# Mutating a nanobody against NODE_7 from Lysobacter

The target was the Lysobacter sequence "NODE_7, whole genome shotgun sequence", possibly a single domain of it.

Target: MKRQASNSHNPADDLDALSEALGALQSREDVRAFLLDLCTPAELEAMTGRWRVVPLLLQGIPYREIHSRTQVSVTTIGRVARTIDHGAGGYAAAIRHTDPELHPGDA

Starting nanobody, numbered sequentially along the chain: QVQLVESGGGLVQAGDSLRLSCAASGRTDGVWLMGWFRQAPGKERERVASITTKVGLTDYADSVKGRFTISRDNAKRTLYLQMNTLKPEDTAVYYCAANSVDGDSYWGQGTQVTVSS

This is the structural model for those sequences.
């Protein structure tokens, strides 16, 4: 017998729960292990590909050259570019926390 | 189409500061990244700094970190490069650039910066 009183399995609630789990991890090692457990190899490849293009895009490198260096499709590169500035702010948050230039006294 | 017009270049002494400006006009609604590049005689053009147009994420070449600051005035559609503690190695033609989400790039005419020792 199910204990759920409703079928309100809201995709936003699922995302919040996953986000809470990710945000609770305390080390790069734990985040890496969680991603390996959570994702298929294909999902990891897609996500790491999108992350790989971010610094190249911020340097202003042309899409075709980014494609040549990374093998990420031009369509994906363009989508990442749009998402950096017009998305939910997640790329910006991650970039600020991983960019040593933002905190030169703490580097 | 996007038009970019640089200003503020000139001849200065080592240690001086200089501020470059780049006024953008035309269809700028697709532009997501603006930046400065430079090219010294006999050298390849190199990236100096970039900034995203909405969120304001910045990126700098190692050679200018801590000395140069890129910024943008969204209301004026103007890009700036504040160059402090200038060195003779900073001598170059400086170009303003804008990139659209479609992959198109737009460039200004360039402005000469010369730093004498």
């Amino acid at each position: 017998m199910k204990r759920q009183a409703s079928n309100s399995h809201n995709p936003a609630d699922d995302l919040d729960a996953l986000s809470e789990a990710l945000g609770a991890l305390q080390s790069r090692e734990d985040v890496r292990a969680f991603l390996l457990d959570l994702c298929t190899p294909a999902e990891l490849e897609a996500m790491t590909g999108r992350w790989r293009v971010v610094p190249l895009l911020l340097q202003g490198i042309p899409y075709r050259e980014i494609h040549s260096r990374t093998q990420v499709s031009v369509t994906t590169i363009g989508r990442v570019a749009r998402t950096i500035d017009h998305g939910a702010g997640g790329y910006a948050a991650a970039i600020r926390h991983t960019d040593p230039e933002l905190h030169p006294g703490d580097a | 189409q996007v038009q970019l017009v640089e200003s503020g270049g000139g001849l200065v002494q080592a240690g001086d500061s200089l501020r470059l400006s780049c006024a953008a006009s035309g269809r700028t609604d697709g532009v997501w990244l603006m930046g400065w590049f430079r090219q010294a005689p006999g050298k390849e053009r190199e990236r100096v700094a970039s900034i995203t147009t909405k969120v304001g994420l910045t990126d700098y070449a190692d050679s200018v970190k801590g000395r140069f600051t890129i910024s943008r005035d969204n209301a004026k559609r103007t890009l700036y490069l504040q160059m402090n503690t200038l060195k003779p190695e900073d001598t170059a033609v400086y170009y303003c650039a804008a990139n659209s989400v479609d992959g198109d790039s737009y460039w200004g005419q360039g402005t000469q910066v010369t730093v004498s020792s």

Every structure, and every gain, loss or lack of change in binding, was computed rather than measured.

## Aspartate in place of Thr52

The first trial put aspartate in place of the binder's Thr52, and predicted binding suffered greatly. This CDR2 threonine had hydrogen-bonded to target Asp85, whereas the variant had no reliable pose. A carboxylate facing another carboxylate was probably repelled.

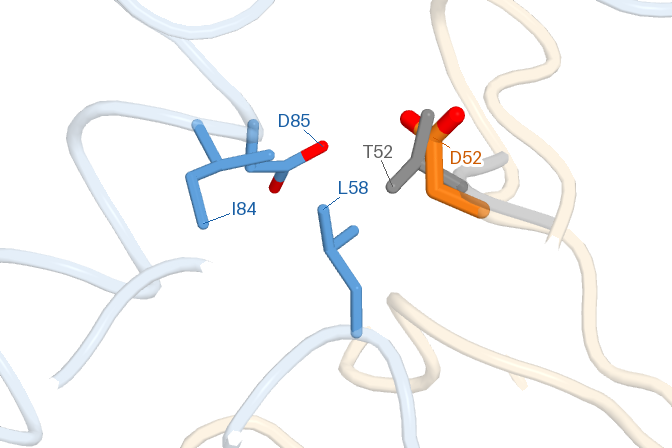
Aspartate in place of Thr52 near target Leu58, Ile84 and Asp85, with the old side chain gray, the new one orange and target residues blue. In every panel, a dashed line is a polar contact in that particular model; some don't hold up in repeat predictions, and the text doesn't count them.

## Leucine in place of Ser50

With leucine in place of Ser50 in CDR2, modelled binding was better, and this variant became the template, the design on which further mutations were made. Serine's hydrogen bond to the backbone of target Leu58 gave way to packing against target Gln59. The added nonpolar contact apparently outweighed both that bond and a lost salt bridge between binder Lys65 and target Glu101.

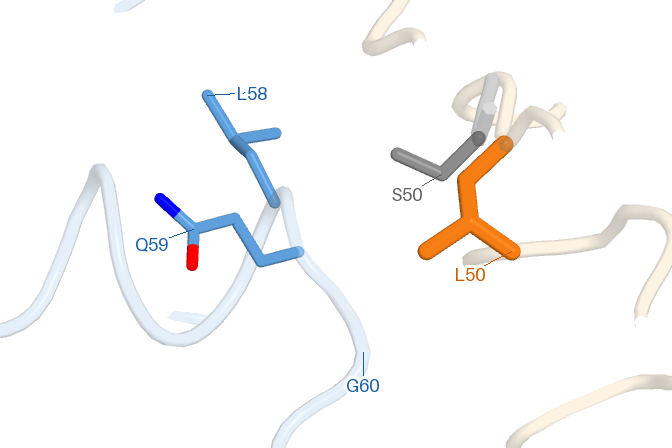
Leucine in place of Ser50, beside target Leu58, Gln59 and Gly60.

## Leucine, arginine and asparagine in place of Thr52, Lys54 and Asp59

When CDR2 received leucine in place of Thr52, arginine in place of Lys54 and asparagine in place of Asp59, the complex was predicted to form far less readily. Leu52 packed against target Leu58 and Arg54 hydrogen-bonded to target His86, but Asn59 gave up packing on target Leu58 and Gln59. Binder residues 53, 54 and 55 all lost their hydrogen bonds to target Asp85, a likely cause that could not be assigned to one mutation.

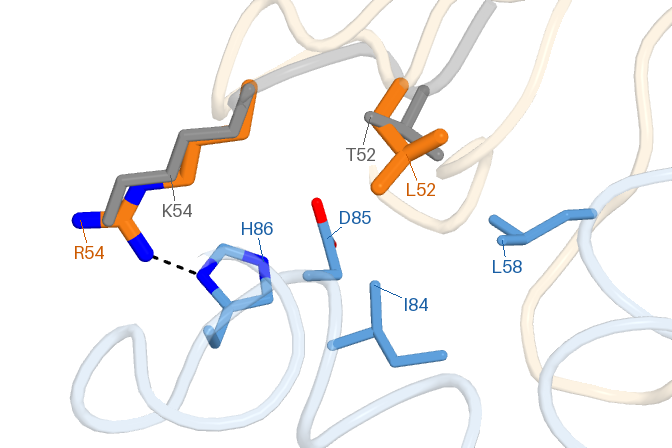
Leucine in place of Thr52 and arginine in place of Lys54, near target Leu58, Asp85 and His86.

## Histidine, methionine and leucine in place of Thr52, Leu57 and Asp102

Histidine in place of Thr52, methionine in place of Leu57 and leucine in place of Asp102 yielded a binder expected to grip far less firmly than the template. No dependable pose emerged. Binder Leu57 had rested on target Leu58, Ala92, Ile95 and Arg96, while Asp102 in CDR3 only grazed target Tyr63, so the two CDR2 mutations were the likelier culprits.

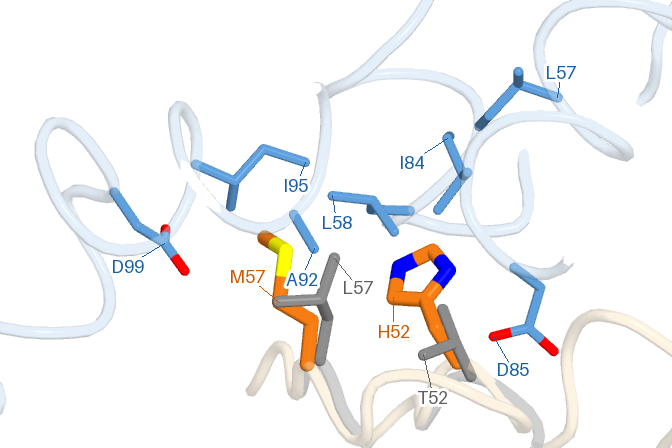
Histidine in place of Thr52 and methionine in place of binder Leu57, near target Leu58, Asp85, Ala92 and Ile95.

## Isoleucine in place of Thr52

Isoleucine in place of Thr52 signalled a large loss of predicted affinity, and the variant could not be placed with confidence. The threonine had only brushed target Leu58, Ile84 and Asp85 in this template. Isoleucine kept its branching but added bulk and removed the hydroxyl, suggesting that size or polarity mattered even where contact was light.

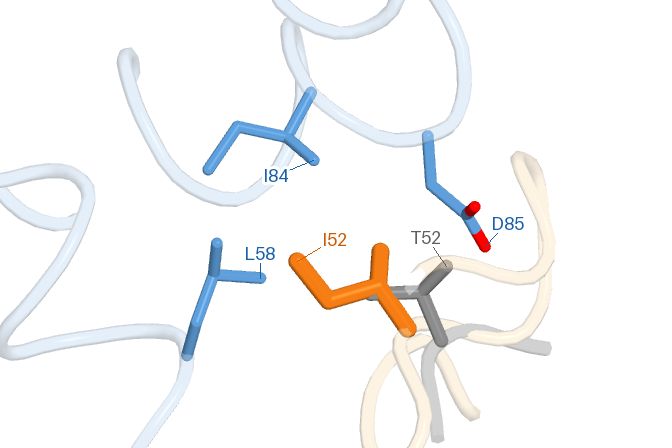
Isoleucine in place of Thr52, near target Leu58, Ile84 and Asp85.

## Threonine in place of Asp59

The next trial placed threonine at the binder's Asp59 position, which left predicted binding about the same. Aspartate had packed on target Leu58 and Gln59; threonine packed on target Leu58 and Leu102 and hydrogen-bonded to the Leu58 backbone. The exchange seemed an even one, and the template was retained.

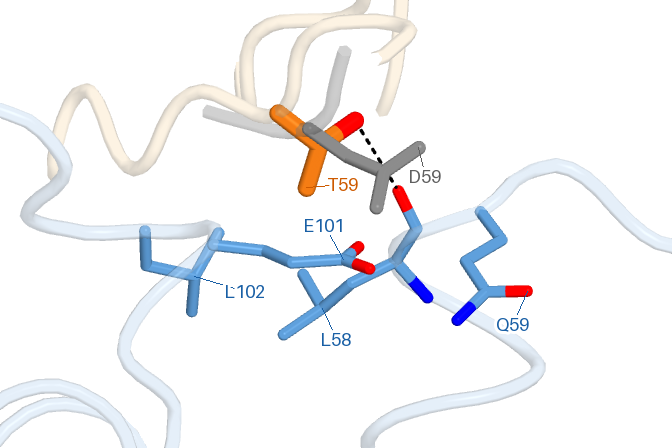
Threonine in place of Asp59, among target Leu58, Gln59, Glu101 and Leu102.

## Glutamine in place of Asn99

With glutamine in place of Asn99 in CDR3, modelled binding was essentially unaffected, and the template stood. Asparagine had skimmed target Gly60. The longer amide reached along target Gly60, Ile61, Pro62 and Tyr63 but engaged none closely.

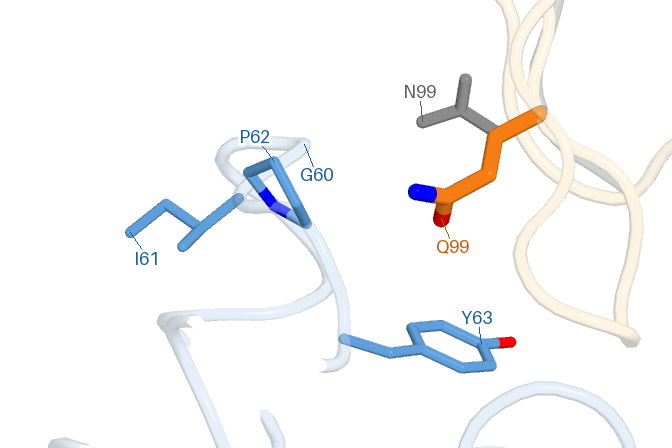
Glutamine in place of Asn99, alongside target Gly60, Ile61, Pro62 and Tyr63.

## Tyrosines in place of Thr52 and Lys54, glutamine in place of Val55

Once the binder carried tyrosines in place of Thr52 and Lys54 and glutamine in place of Val55, the complex was expected to form much less readily. Lys54 and Val55 had both packed on target Asp85 and bonded to it through their backbones. The variant lacked a credible pose, perhaps because larger side chains crowded this loop.

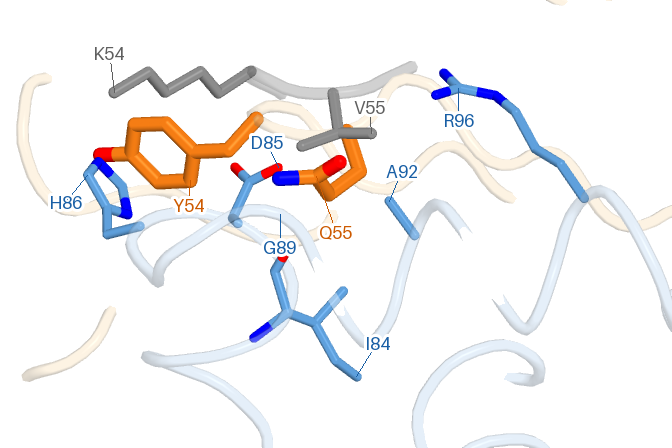
Tyrosine in place of Lys54 and glutamine in place of Val55, near target Asp85, His86 and Arg96.

## Threonine in place of Leu50

Threonine in place of Leu50 gave a binder predicted to hold the target more firmly, and it became the template. Leucine's packing on target Gln59 was replaced by a hydrogen bond to the backbone of target Leu58, like that of the original serine. Threonine may have surpassed both predecessors by combining a hydroxyl with some nonpolar bulk.

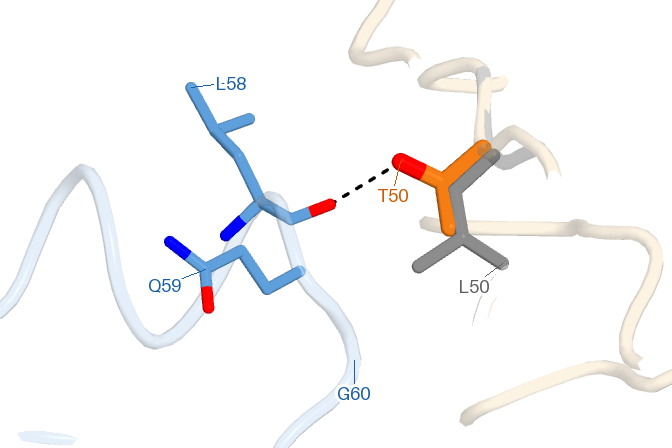
Threonine in place of Leu50, beside target Leu58, Gln59 and Gly60.

## Asparagine in place of Val101

Asparagine in place of Val101 in CDR3 registered as a loss of computed affinity. Both residues packed on target Arg82 and made a backbone hydrogen bond to target Tyr63. Elsewhere, binder Trp32 lost its packing on target Ile84, and binder Leu57 on target Leu58. The polar amide may have suited the nonpolar stem of Arg82 less well.

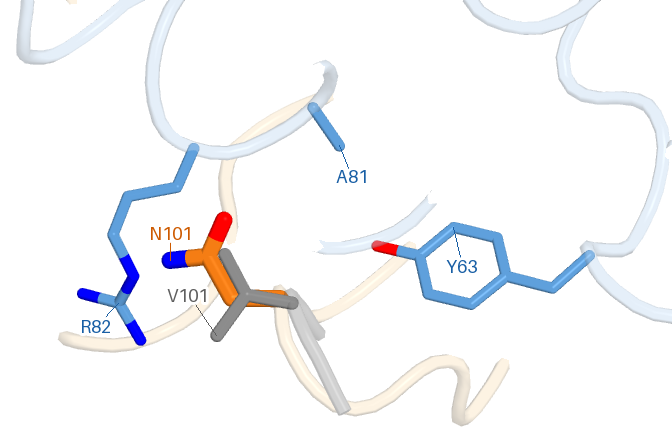
Asparagine in place of Val101, near target Tyr63, Ala81 and Arg82.

## Tryptophan in place of Asn99

Another trial introduced tryptophan in place of Asn99, and it hurt predicted binding. Where asparagine had hardly met target Gly60, tryptophan packed on it and hydrogen-bonded to its backbone. Target Leu58, however, gained contact with binder Trp32 and lost it with binder Leu57, hinting that the large ring shifted the fit.

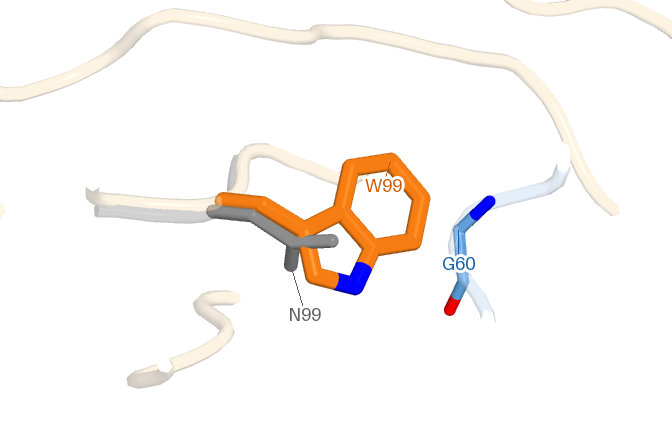
Tryptophan in place of Asn99, next to target Gly60.

## Asparagine, arginine and threonine in place of Thr52, Thr53 and Lys54

With asparagine in place of Thr52, arginine in place of Thr53 and threonine in place of Lys54, modelled binding was far worse, and no trustworthy pose was found. All three original residues had hydrogen-bonded to target Asp85. Arginine's complementary charge did not rescue the combination, which suggested that loop geometry mattered more.

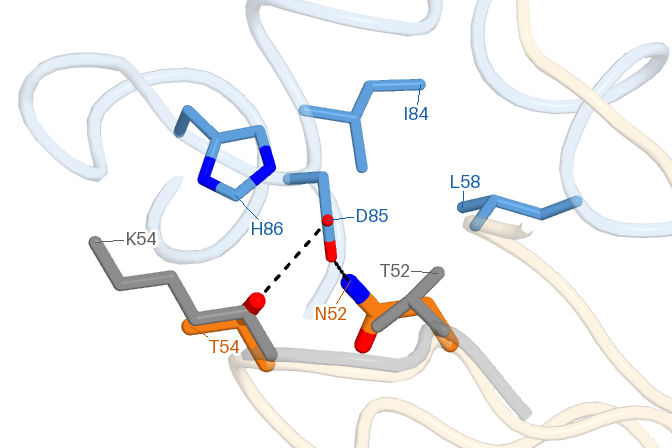
Asparagine in place of Thr52 and threonine in place of Lys54, near target Ile84, Asp85 and His86.

## Phenylalanine in place of Leu57

When phenylalanine was put in place of the binder's Leu57, the complex was predicted to form far less readily. The ring kept leucine's contacts with target Ala92 and Arg96 and added Ile95, but lost target Leu58. A rigid aromatic group may have fitted this site poorly, although the contacts alone did not explain so large a drop.

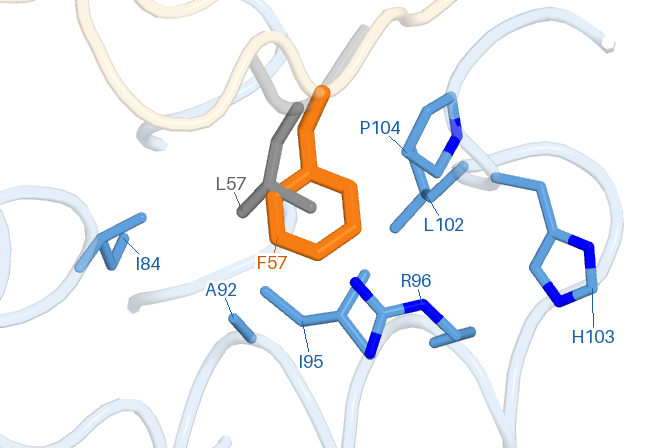
Phenylalanine in place of binder Leu57, among target Ala92, Ile95, Arg96 and His103.

## Aspartate in place of Val101

Aspartate in place of Val101 produced a binder expected to grip less firmly than the template. It preserved the backbone bond to target Tyr63 and the packing on target Arg82, and even formed a salt bridge with that arginine. As with asparagine, the cost of drawing a polar group out of water may have exceeded the return.

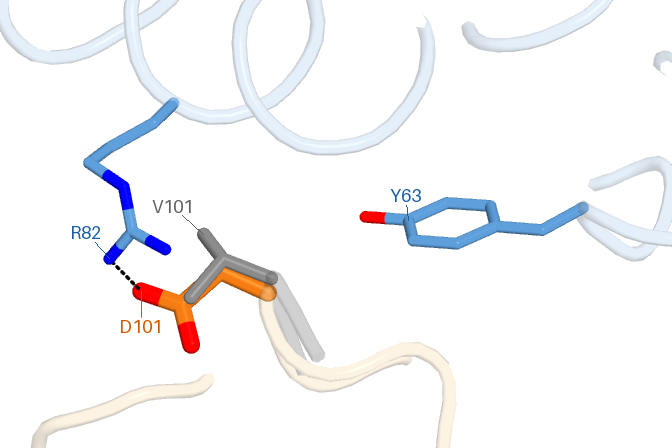
Aspartate in place of Val101, near target Tyr63 and Arg82.

## Aspartate in place of Asn99

Aspartate in place of the binder's Asn99 pointed to a large fall in predicted affinity, with no reliable pose. Asparagine's faint contact with target Gly60 offered little explanation. Since the two side chains are nearly the same size, the negative charge was probably responsible.

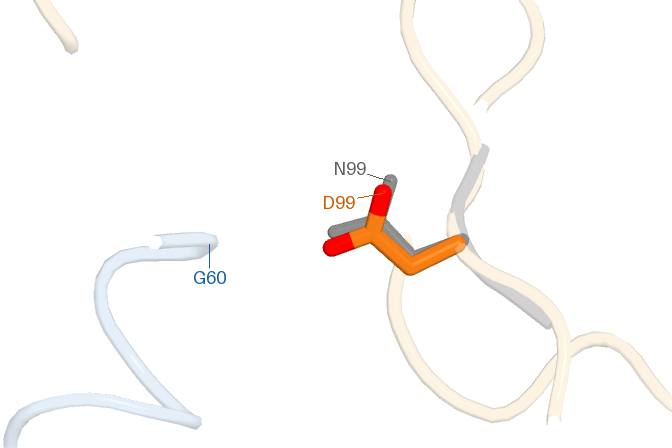
Aspartate in place of Asn99, next to target Gly60.

## Phenylalanine, serine and methionine in place of Leu33, Thr52 and Leu57

This trial combined phenylalanine in place of Leu33, serine in place of Thr52 and methionine in place of Leu57, and predicted binding was badly impaired. Binder Leu33, in CDR1, and Leu57 had both packed on target Leu58, while Thr52 had hydrogen-bonded to target Asp85. Serine retained a hydroxyl, yet no convincing pose resulted, and the three effects could not be separated.

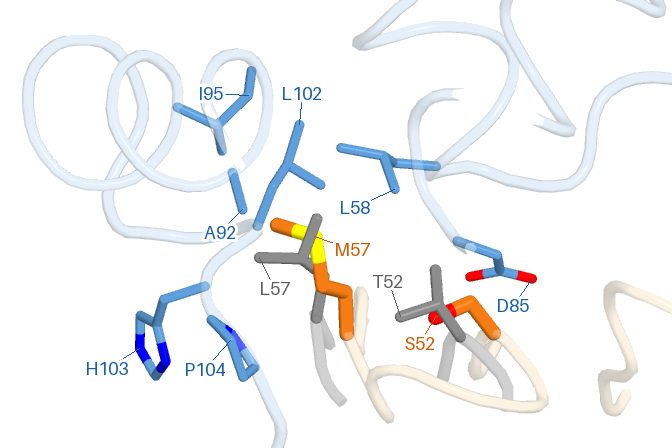
Serine in place of Thr52 and methionine in place of binder Leu57, near target Leu58, Asp85 and Ala92.

## Tyrosine, threonine and methionine in place of Trp32, Asp59 and Asn99

With tyrosine in place of Trp32, threonine in place of Asp59 and methionine in place of Asn99, modelled binding was better, and all three were kept. Tyr32 in CDR1 still packed on target Leu57 and Ala81 but relinquished Ile84, which binder Thr52 took up. Thr59 packed on target Leu58 and Leu102, and Met99 on target Gly60, where their predecessors had made only glancing contacts. Broader packing plausibly explained the gain, but no single mutation could be credited; Thr59 alone had been neutral in an earlier template.

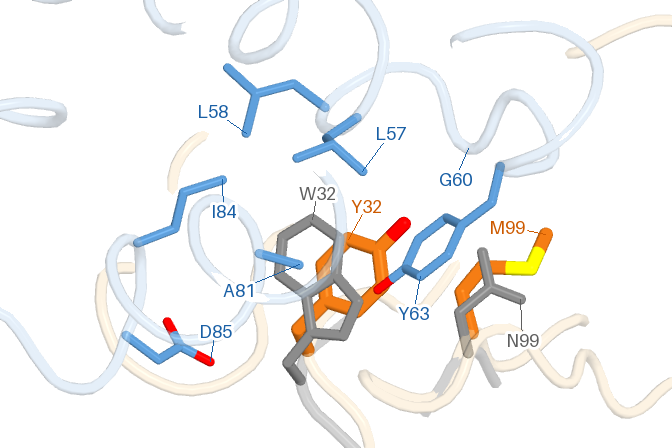
Tyrosine in place of Trp32 and methionine in place of Asn99, near target Leu57, Gly60, Ala81 and Ile84.

## The design and its target

The best design carried Tyr32, Thr50, Thr59 and Met99. It had a confidently modelled interface and was predicted to bind far better than the starting nanobody.

Its sequence: QVQLVESGGGLVQAGDSLRLSCAASGRTDGVYLMGWFRQAPGKERERVATITTKVGLTTYADSVKGRFTISRDNAKRTLYLQMNTLKPEDTAVYYCAAMSVDGDSYWGQGTQVTVSS

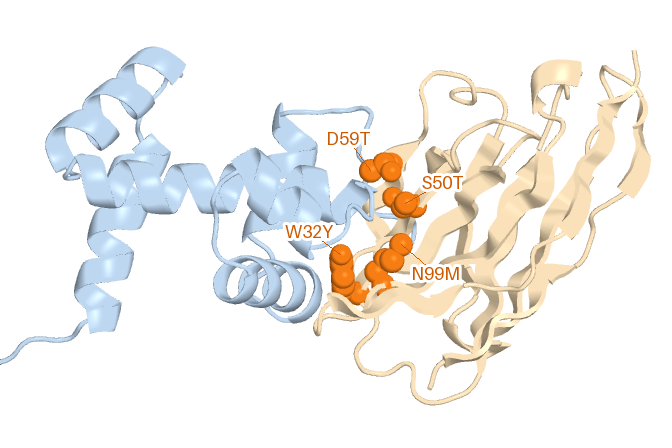
The whole final complex, with the target pale blue, the binder pale orange and side chains differing from the start as orange spheres.

The predictions favored a CDR2 loop in which Thr53 and the backbones of Lys54 and Val55 hydrogen-bonded to target Asp85, with threonine retained at binder position 52. Around target Leu58, they favored aliphatic packing from binder Leu33 and Leu57, and a small hydroxyl-bearing threonine at position 50 to bond with the target backbone. The best design also set an aromatic residue at binder position 32 against target Leu57 and Ala81, threonine at 59 against target Leu102, and flexible, uncharged methionine at 99 against target Gly60. Nonpolar valine was preferred at 101, beside target Arg82.

The predictions argued against replacing binder Thr52, since every variant that did so fared far worse. They also disfavored phenylalanine at binder position 57, tryptophan or aspartate at 99, and asparagine or aspartate at 101, even when the mutation supplied a new hydrogen bond or salt bridge.